# Mutations at the interface between a nanobody and a Metabacillus DUF2283 protein

The nanobody covers a surface of the Metabacillus DUF2283 domain-containing protein made up of β-strands, neighbouring loops and a small part of a helix. Tyrosines lie there among lysines and acidic residues. All structures and changes in binding described here are computed, and none is measured.

Target: MKAKLSYDSEADMGYIYLNANKEISIDLTEELEVNAFISIDIDKKKTIEGIELSADEAAGLRDLLYKGETYTKTDHPYLKTGHGFSLRISEKAVKSRYRVSGVTFCFAEDEYKGFIGIDLDIPEELS

Starting nanobody: QLQLQESGPGLVKPSETLSLTCTVSGGSSVADHHTWGWIRQPPGKGLEWIGDILGLGSADYNPSLENRVTISVDTSKNQFSLKLSSVTAADTAVYYCARQRVGGRSAGDFDVRGQGTLVTVSS

The two are predicted to dock like this:
Amino acid sequence: MKAKLSYDSEADMGYIYLNANKEISIDLTEELEVNAFISIDIDKKKTIEGIELSADEAAGLRDLLYKGETYTKTDHPYLKTGHGFSLRISEKAVKSRYRVSGVTFCFAEDEYKGFIGIDLDIPEELS
Amino acid sequence: QLQLQESGPGLVKPSETLSLTCTVSGGSSVADHHTWGWIRQPPGKGLEWIGDILGLGSADYNPSLENRVTISVDTSKNQFSLKLSSVTAADTAVYYCARQRVGGRSAGDFDVRGQGTLVTVSS
């Protein structure tokens, strides 16, 4: 499953499109409570449509773009059905996780630092 | 300092392929992790997004054009290109190349663009 990513090295900003449809309307952008360098773009139905990464949290996107832009299947008890898809921008092990609206943000350090990727739930109607 | 310049024929015959090249200068590389795109403005109409490409080869196209459009990168010349096949008079427009801002989703979301080049499809 392909991921759509962009990165601006001059601004140290990256973006992960969870929906690549160009006609999606973003209602609100919020910083994550636990990490101010990560923001989420949310539509009116409270679905996360995109993830903005800034500063050091964005740097790993450069490496992911070189290695390919593919989600892999993953199994974890914290996912809604126990199954989902993972995107990683680093090979480091996950040390902390923060979950919002079907998206699990994964970090290499305690206290939600060192962003390394996301795990996505599989929707219930497809399980 | 970043500059984008369109080049290519200004006149194309119907049913043929429109081919444009954008030259990127001013220190940026088309191989970096920016998204590079093509937009057009038909006479008297608004901007239309054609497609974009990451410098490492991932392209995304307007669904209404995707059967006829190809965007590619030439890193050795620091250029990216547009080919639009099977053109008709409806494809007459000013064509712009541009760099998309991070998080951009529409034709108005480009932060740098060229001056534009008129391409006329003459039946």
């Amino acid at each position: 499953m392909k991921a759509k990513l962009s990165y601006d090295s001059e601004a140290d900003m990256g973006y992960i499109y969870l929906n690549a449809n160009k006609e999606i309307s973003i209602d609100l952008t919020e910083e994550l409570e636990v990490n101010a360098f990560i923001s989420i773009d949310i539509d009116k139905k409270k679905t996360i449509e995109g993830i903005e990464l800034s500063a050091d949290e964005a740097a790993g996107l450069r490496d992911l773009l070189y290695k390919g832009e593919t989600y892999t299947k993953t199994d974890h008890p914290y996912l809604k059905t126990g199954h989902g898809f993972s995107l990683r921008i680093s090979e480091k092990a996950v040390k902390s996780r923060y979950r919002v609206s079907g998206v699990t943000f994964c970090f290499a350090e305690d206290e939600y630092k060192g962003f390394i990727g996301i795990d996505l739930d599989i929707p219930e109607e497809l399980s | 300092q970043l500059q984008l310049q369109e080049s290519g024929p200004g006149l194309v015959k119907p049913s043929e392929t429109l081919s444009l090249t954008c030259t990127v200068s001013g220190g940026s590389s088309v191989a970096d992790h920016h998204t590079w795109g093509w937009i057009r403005q038909p006479p008297g109409k608004g901007l239309e997004w054609i497609g974009d490409i990451l410098g490492l080869g991932s392209a995304d196209y307007n669904p209404s054009l995707e059967n006829r459009v190809t965007i590619s990168v030439d890193t050795s010349k620091n250029q990216f290109s547009l080919k639009l096949s099977s053109v008709t008079a409806a494809d007459t427009a000013v064509y712009y190349c541009a760099r998309q801002r991070v998080g951009g989703r529409s034709a108005g979301d480009f932060d740098v663009r060229g001056q534009g080049t008129l391409v006329t499809v003459s039946s």

Numbering is sequential along each chain and follows no antibody scheme. In the starting design, the binder's CDR1 loop meets target Tyr7 and Asp8, CDR2 pairs with target Lys4 and Lys22, and CDR3 lies against target Tyr15 and Tyr17. Each candidate is made from and compared with the baseline, the best design so far.

1. S28H changes a CDR1 serine with no stable target contact, while R105Q replaces a CDR3 arginine that rests on target Tyr17 and hydrogen-bonds to the backbone of Asn19 and Glu49. Predicted binding is reduced, and the starting design remains the baseline. No reliable complex emerges, and the two effects cannot be separated.

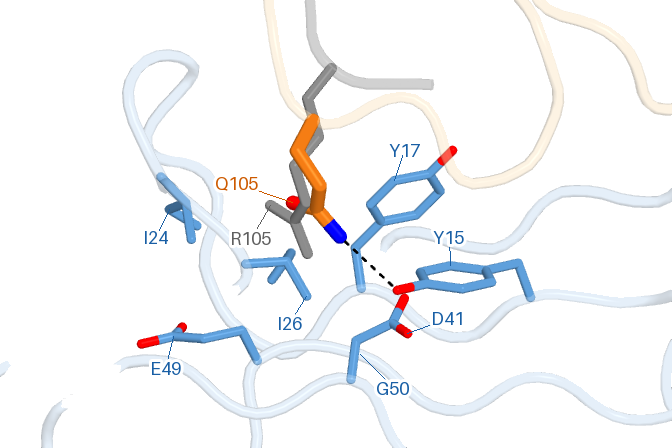
R105Q near target Tyr15, Tyr17 and Glu49, with the old side chain gray, the new one orange and target residues blue. In every panel, a dashed line is a polar contact in that particular model; the description keeps to bonds found in a majority of the models.

2. V102G removes a CDR3 side chain nestled among target Tyr7, Asp8, Met13, Gly14 and Tyr15. This reduces predicted binding and is not kept. The pose is uncertain, but glycine probably leaves a nonpolar patch uncovered and loosens the loop.

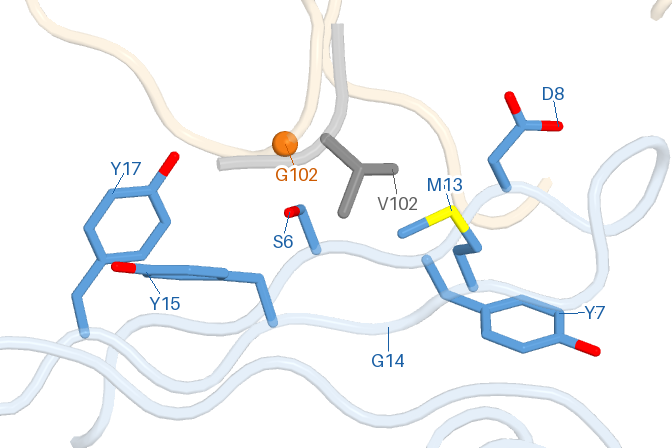
V102G overlaid on the earlier pose, near target Tyr7, Met13 and Tyr15.

3. R105Y puts an aromatic ring in place of the arginine lying against target Tyr17. The candidate has reduced predicted binding and is set aside. Without a dependable model of the complex, contacts cannot explain the loss.

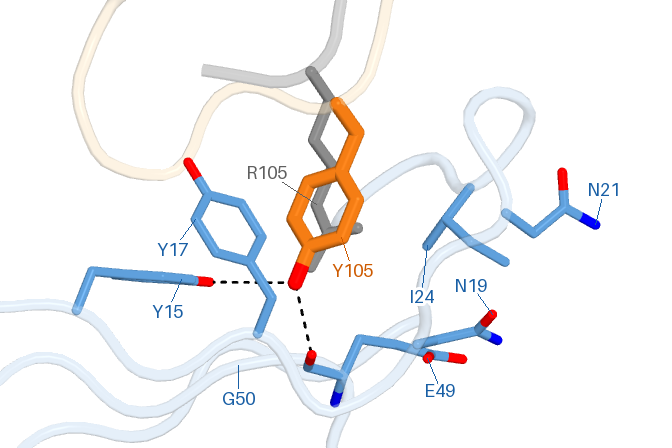
R105Y beside target Tyr15, Tyr17, Asn19 and Glu49.

4. G103D adds a carboxylate where a CDR3 glycine grazes target Ser6, Tyr15 and Tyr17. Predicted binding is reduced, so glycine stays. The binder cannot be placed with confidence; there may be too little room here for a side chain.

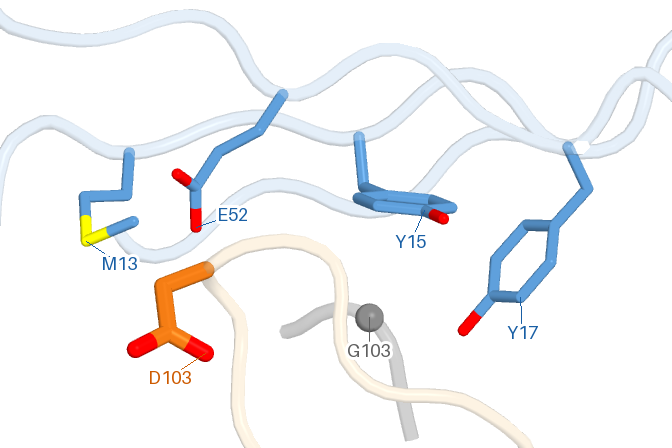
G103D overlaid on the earlier pose, near target Tyr15, Tyr17 and Glu52.

5. Q100F replaces a CDR3 glutamine that only brushes target Tyr17 and Lys22. Predicted binding is greatly improved, and this candidate becomes the baseline. Phe100 lies against target Lys22, whose hydrocarbon stem plausibly suits a ring better than an amide. Binder Trp49 gains contact with target Asn21, and binder Leu54 with target Lys4 and Leu5, although binder Arg105 loses its bond to target Glu49.

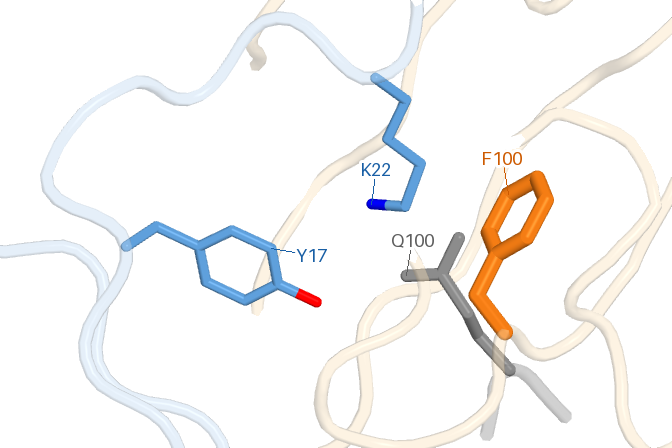
Q100F beside target Tyr17 and Lys22.

6. G57S alters a CDR2 glycine in marginal contact with target Lys2, and F100W enlarges the ring against target Lys22. Together they improve predicted binding, and both are carried forward. Ser57 now sits against Lys2, Trp100 stays on Lys22, and binder Thr35 gains a hydrogen bond to Lys22, while binder Gly103 loses a backbone bond to target Tyr17. A closer fit around the lysines may be responsible, but neither mutation can be credited alone.

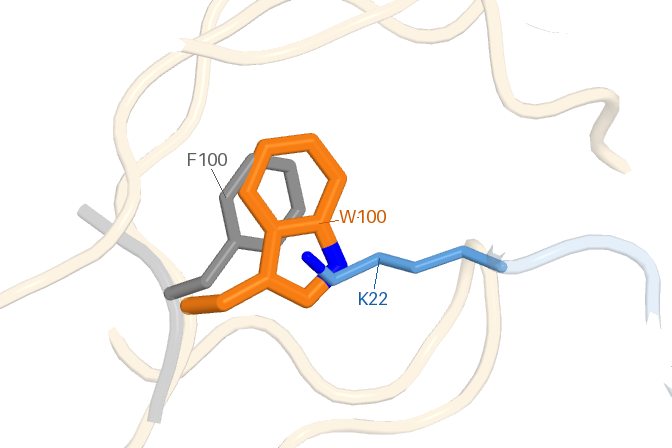
F100W beside target Lys22.

7. G103D and R105Y are combined, changing the glycine near target Ser6, Tyr15 and Tyr17 and the arginine that now contacts target Tyr15, Tyr17, Ile26 and the Asn19 backbone. Predicted binding is sharply reduced, and the baseline stands. No trustworthy pose results, though the loss agrees with each mutation's earlier effect.

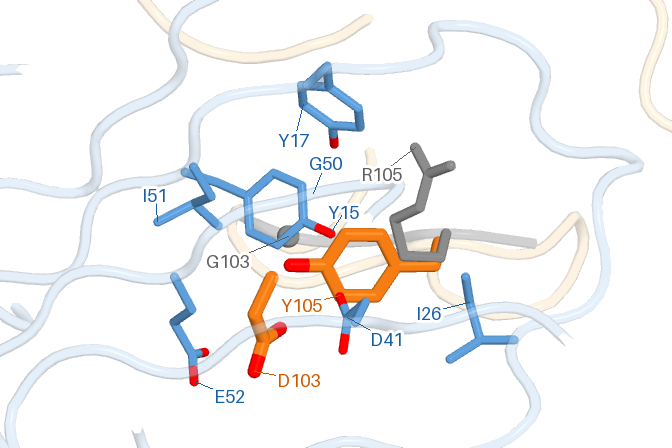
G103D and R105Y overlaid on the earlier pose, near target Tyr15, Tyr17 and Ile26.

8. L54I reshapes a CDR2 leucine lying along target Lys4, Leu5 and Ser6, while R105N shortens the side chain that reaches the target's Asn19 backbone. Predicted binding is essentially unchanged, and neither is adopted. Ile54 keeps the same neighbours. Asn105 hydrogen-bonds to target Tyr15 and touches Ile24 and Ile26, and binder Ser58 and Asp60 engage target Lys2. These gains may offset losses that include the bond from binder Thr35 to target Lys22.

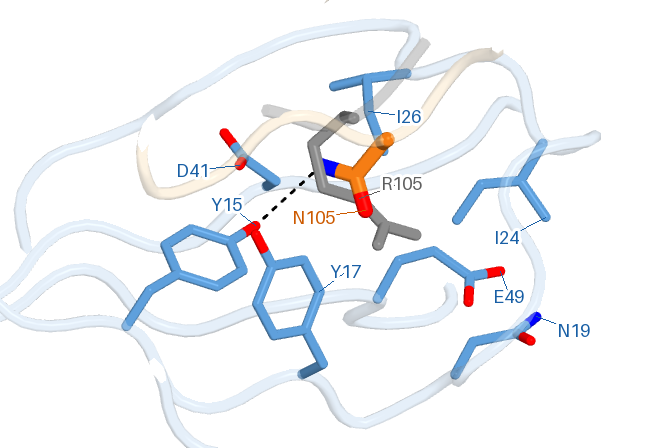
R105N among target Tyr15, Tyr17, Ile24 and Ile26.

9. G103Q introduces a neutral amide at the glycine that skims target Ser6, Tyr15 and Tyr17. The result is a large reduction in predicted binding, and glycine is retained. The complex is not reliably modelled, but since both aspartate and glutamine are disfavoured, bulk or backbone geometry is a likelier cause than charge alone.

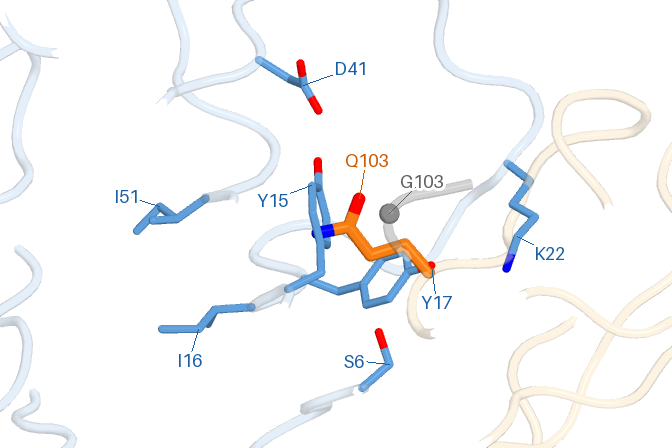
G103Q overlaid on the earlier pose, near target Ser6, Tyr15 and Tyr17.

10. G104L replaces the next CDR3 glycine, whose backbone hydrogen-bonds to target Tyr17. Predicted binding is strongly reduced, and the mutation is dropped. With no convincing pose, one can only infer that leucine crowds the site or disturbs the loop shape supporting that bond.

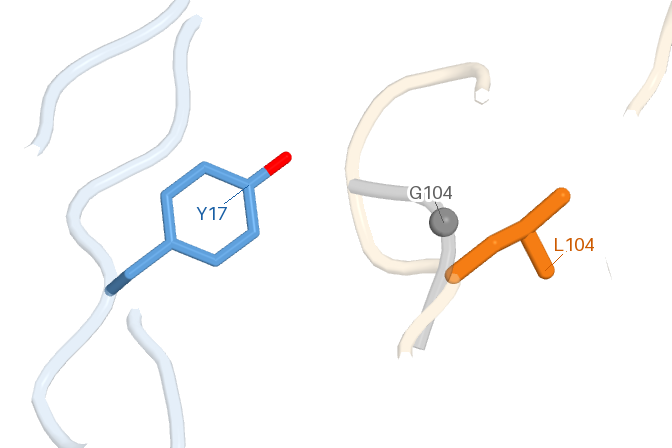
G104L beside target Tyr17.

11. D60N neutralises a CDR2 aspartate that forms a salt bridge with target Lys4 and touches Ala20. Predicted binding is reduced, leaving aspartate in place. Asn60 still touches Ala20 but offers Lys4 only a hydrogen bond. As the side chains are similar in size, the lost charge is the likely cause, although nearby contacts also shift.

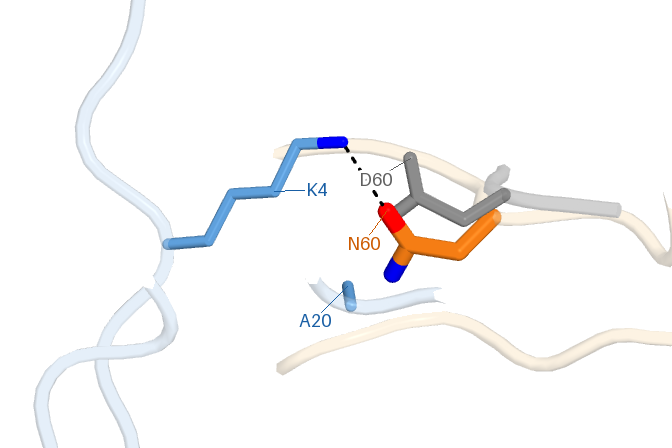
D60N beside target Lys4 and Ala20.

12. R105Y is made alone on the current baseline, where the arginine meets target Tyr15, Tyr17, Ile26 and the Asn19 backbone. Predicted binding is greatly reduced, and the baseline holds. Tyr105 keeps the first three neighbours, adds target Ile24 and Glu49, and bonds to the backbone of Glu49 instead of Asn19. These ample contacts do not explain so large a loss.

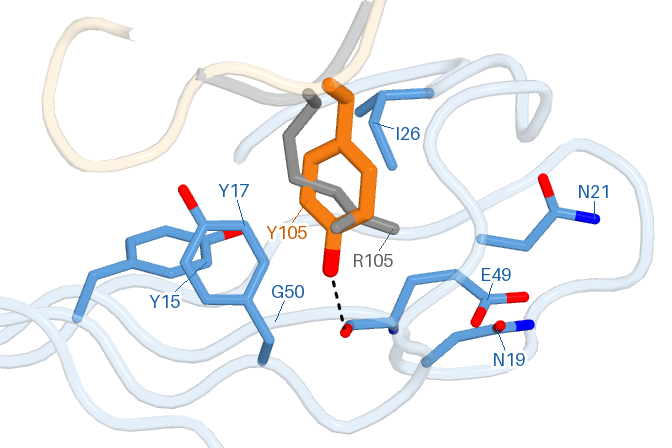
R105Y among target Tyr15, Tyr17, Ile26 and Glu49.

13. H34K places a positive charge where a CDR1 histidine touches target Asp8. Predicted binding stays about the same, so histidine remains. Lys34 forms a salt bridge with Asp8, while binder Thr35 loses its bond to target Lys22. That loss, or the cost of stripping water from the charges, may cancel the benefit.

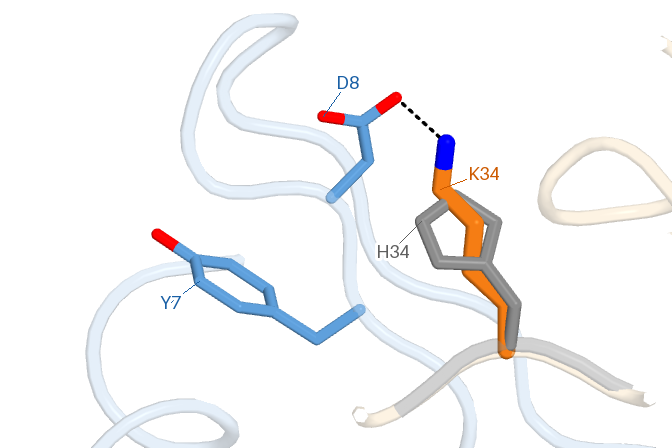
H34K beside target Tyr7 and Asp8.

14. T35A removes the CDR1 hydroxyl bonded to target Lys22, and D52R reverses the charge of a CDR2 aspartate bridging target Lys4 and Lys22. The pair severely reduces predicted binding and is discarded. No dependable pose is obtained. Repulsion between arginine and the lysines is plausible, but neither mutation is tested alone.

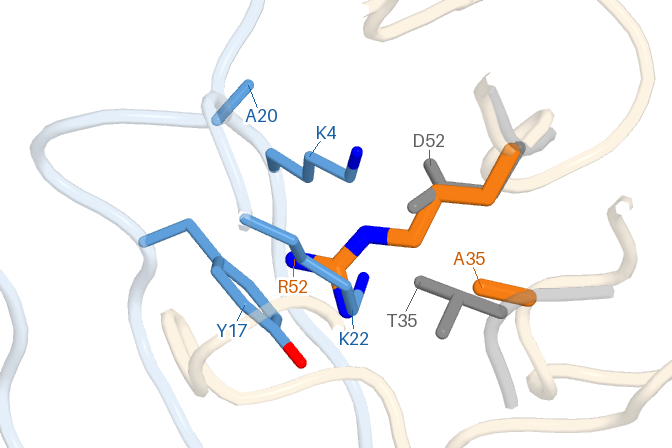
D52R and T35A overlaid on the earlier pose, near target Lys4 and Lys22.

15. R105H substitutes a small polar ring for the arginine contacting target Tyr15, Tyr17, Ile26 and Asn19. Predicted binding is improved, giving a new baseline. His105 hydrogen-bonds to target Tyr15 and fits among Tyr17, Ile24, Ile26 and Glu49, while its backbone pairs with that of target Glu23 and Ile24. Binder Gly103 regains its bond to target Tyr17. Tyrosine reaches the same packing partners, so the advantage probably lies in histidine's smaller size and hydrogen bonding; asparagine shares the Tyr15 bond but lacks the backbone pairing.

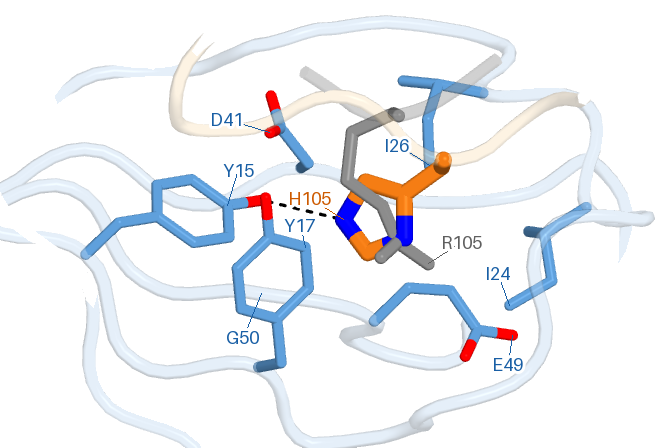
R105H among target Tyr15, Tyr17, Ile24, Ile26 and Glu49.

16. S58D changes a CDR2 serine that hydrogen-bonds to target Lys2 through both backbone and side chain. Predicted binding is effectively unchanged, and serine is kept. Asp58 makes no persistent target contact despite the nearby positive charge. The serine's bonds may contribute little, or rearrangements around target Glu23 may compensate.

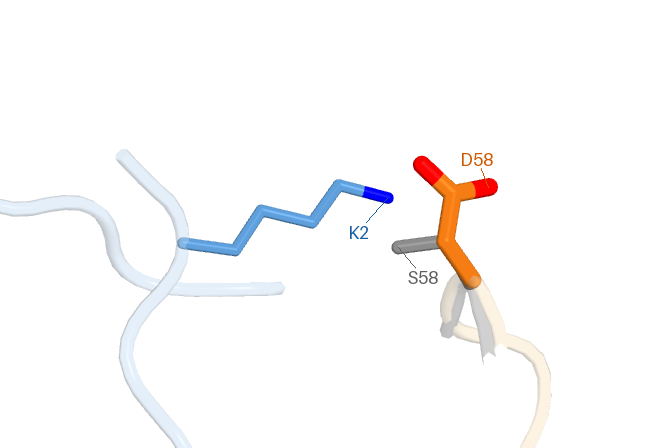
S58D beside target Lys2.

The best design is candidate 15, which carries G57S, Q100W and R105H. Its interface is confidently modelled, and its predicted binding is greatly improved over the start.

Final nanobody: QLQLQESGPGLVKPSETLSLTCTVSGGSSVADHHTWGWIRQPPGKGLEWIGDILGLSSADYNPSLENRVTISVDTSKNQFSLKLSSVTAADTAVYYCARWRVGGHSAGDFDVRGQGTLVTVSS

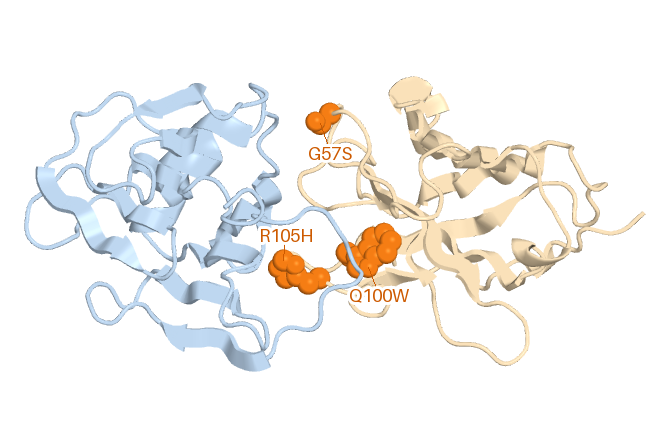
The final complex, with the target pale blue, the binder pale orange and side chains that differ from the start as orange spheres.

The predictions favour a binder that meets the target's lysines with both charge and packing. Binder Asp52 and Asp60 supply carboxylates to target Lys2, Lys4 and Lys22, while an aromatic residue at binder position 100 lies against Lys22 and binder Thr35 hydrogen-bonds to it. Along the target's tyrosine-bearing strands, they favour a CDR3 with nonpolar valine at 102, glycines at 103 and 104, and a compact, hydrogen-bonding histidine at 105.

The predictions argue against removing the side chain at 102, adding one at 103 or 104, placing tyrosine at 105, neutralising 60, or combining a positive charge at 52 with the loss of Thr35. Extra charges at binder positions 34 and 58 bring no predicted gain, even with an opposite charge nearby on the target.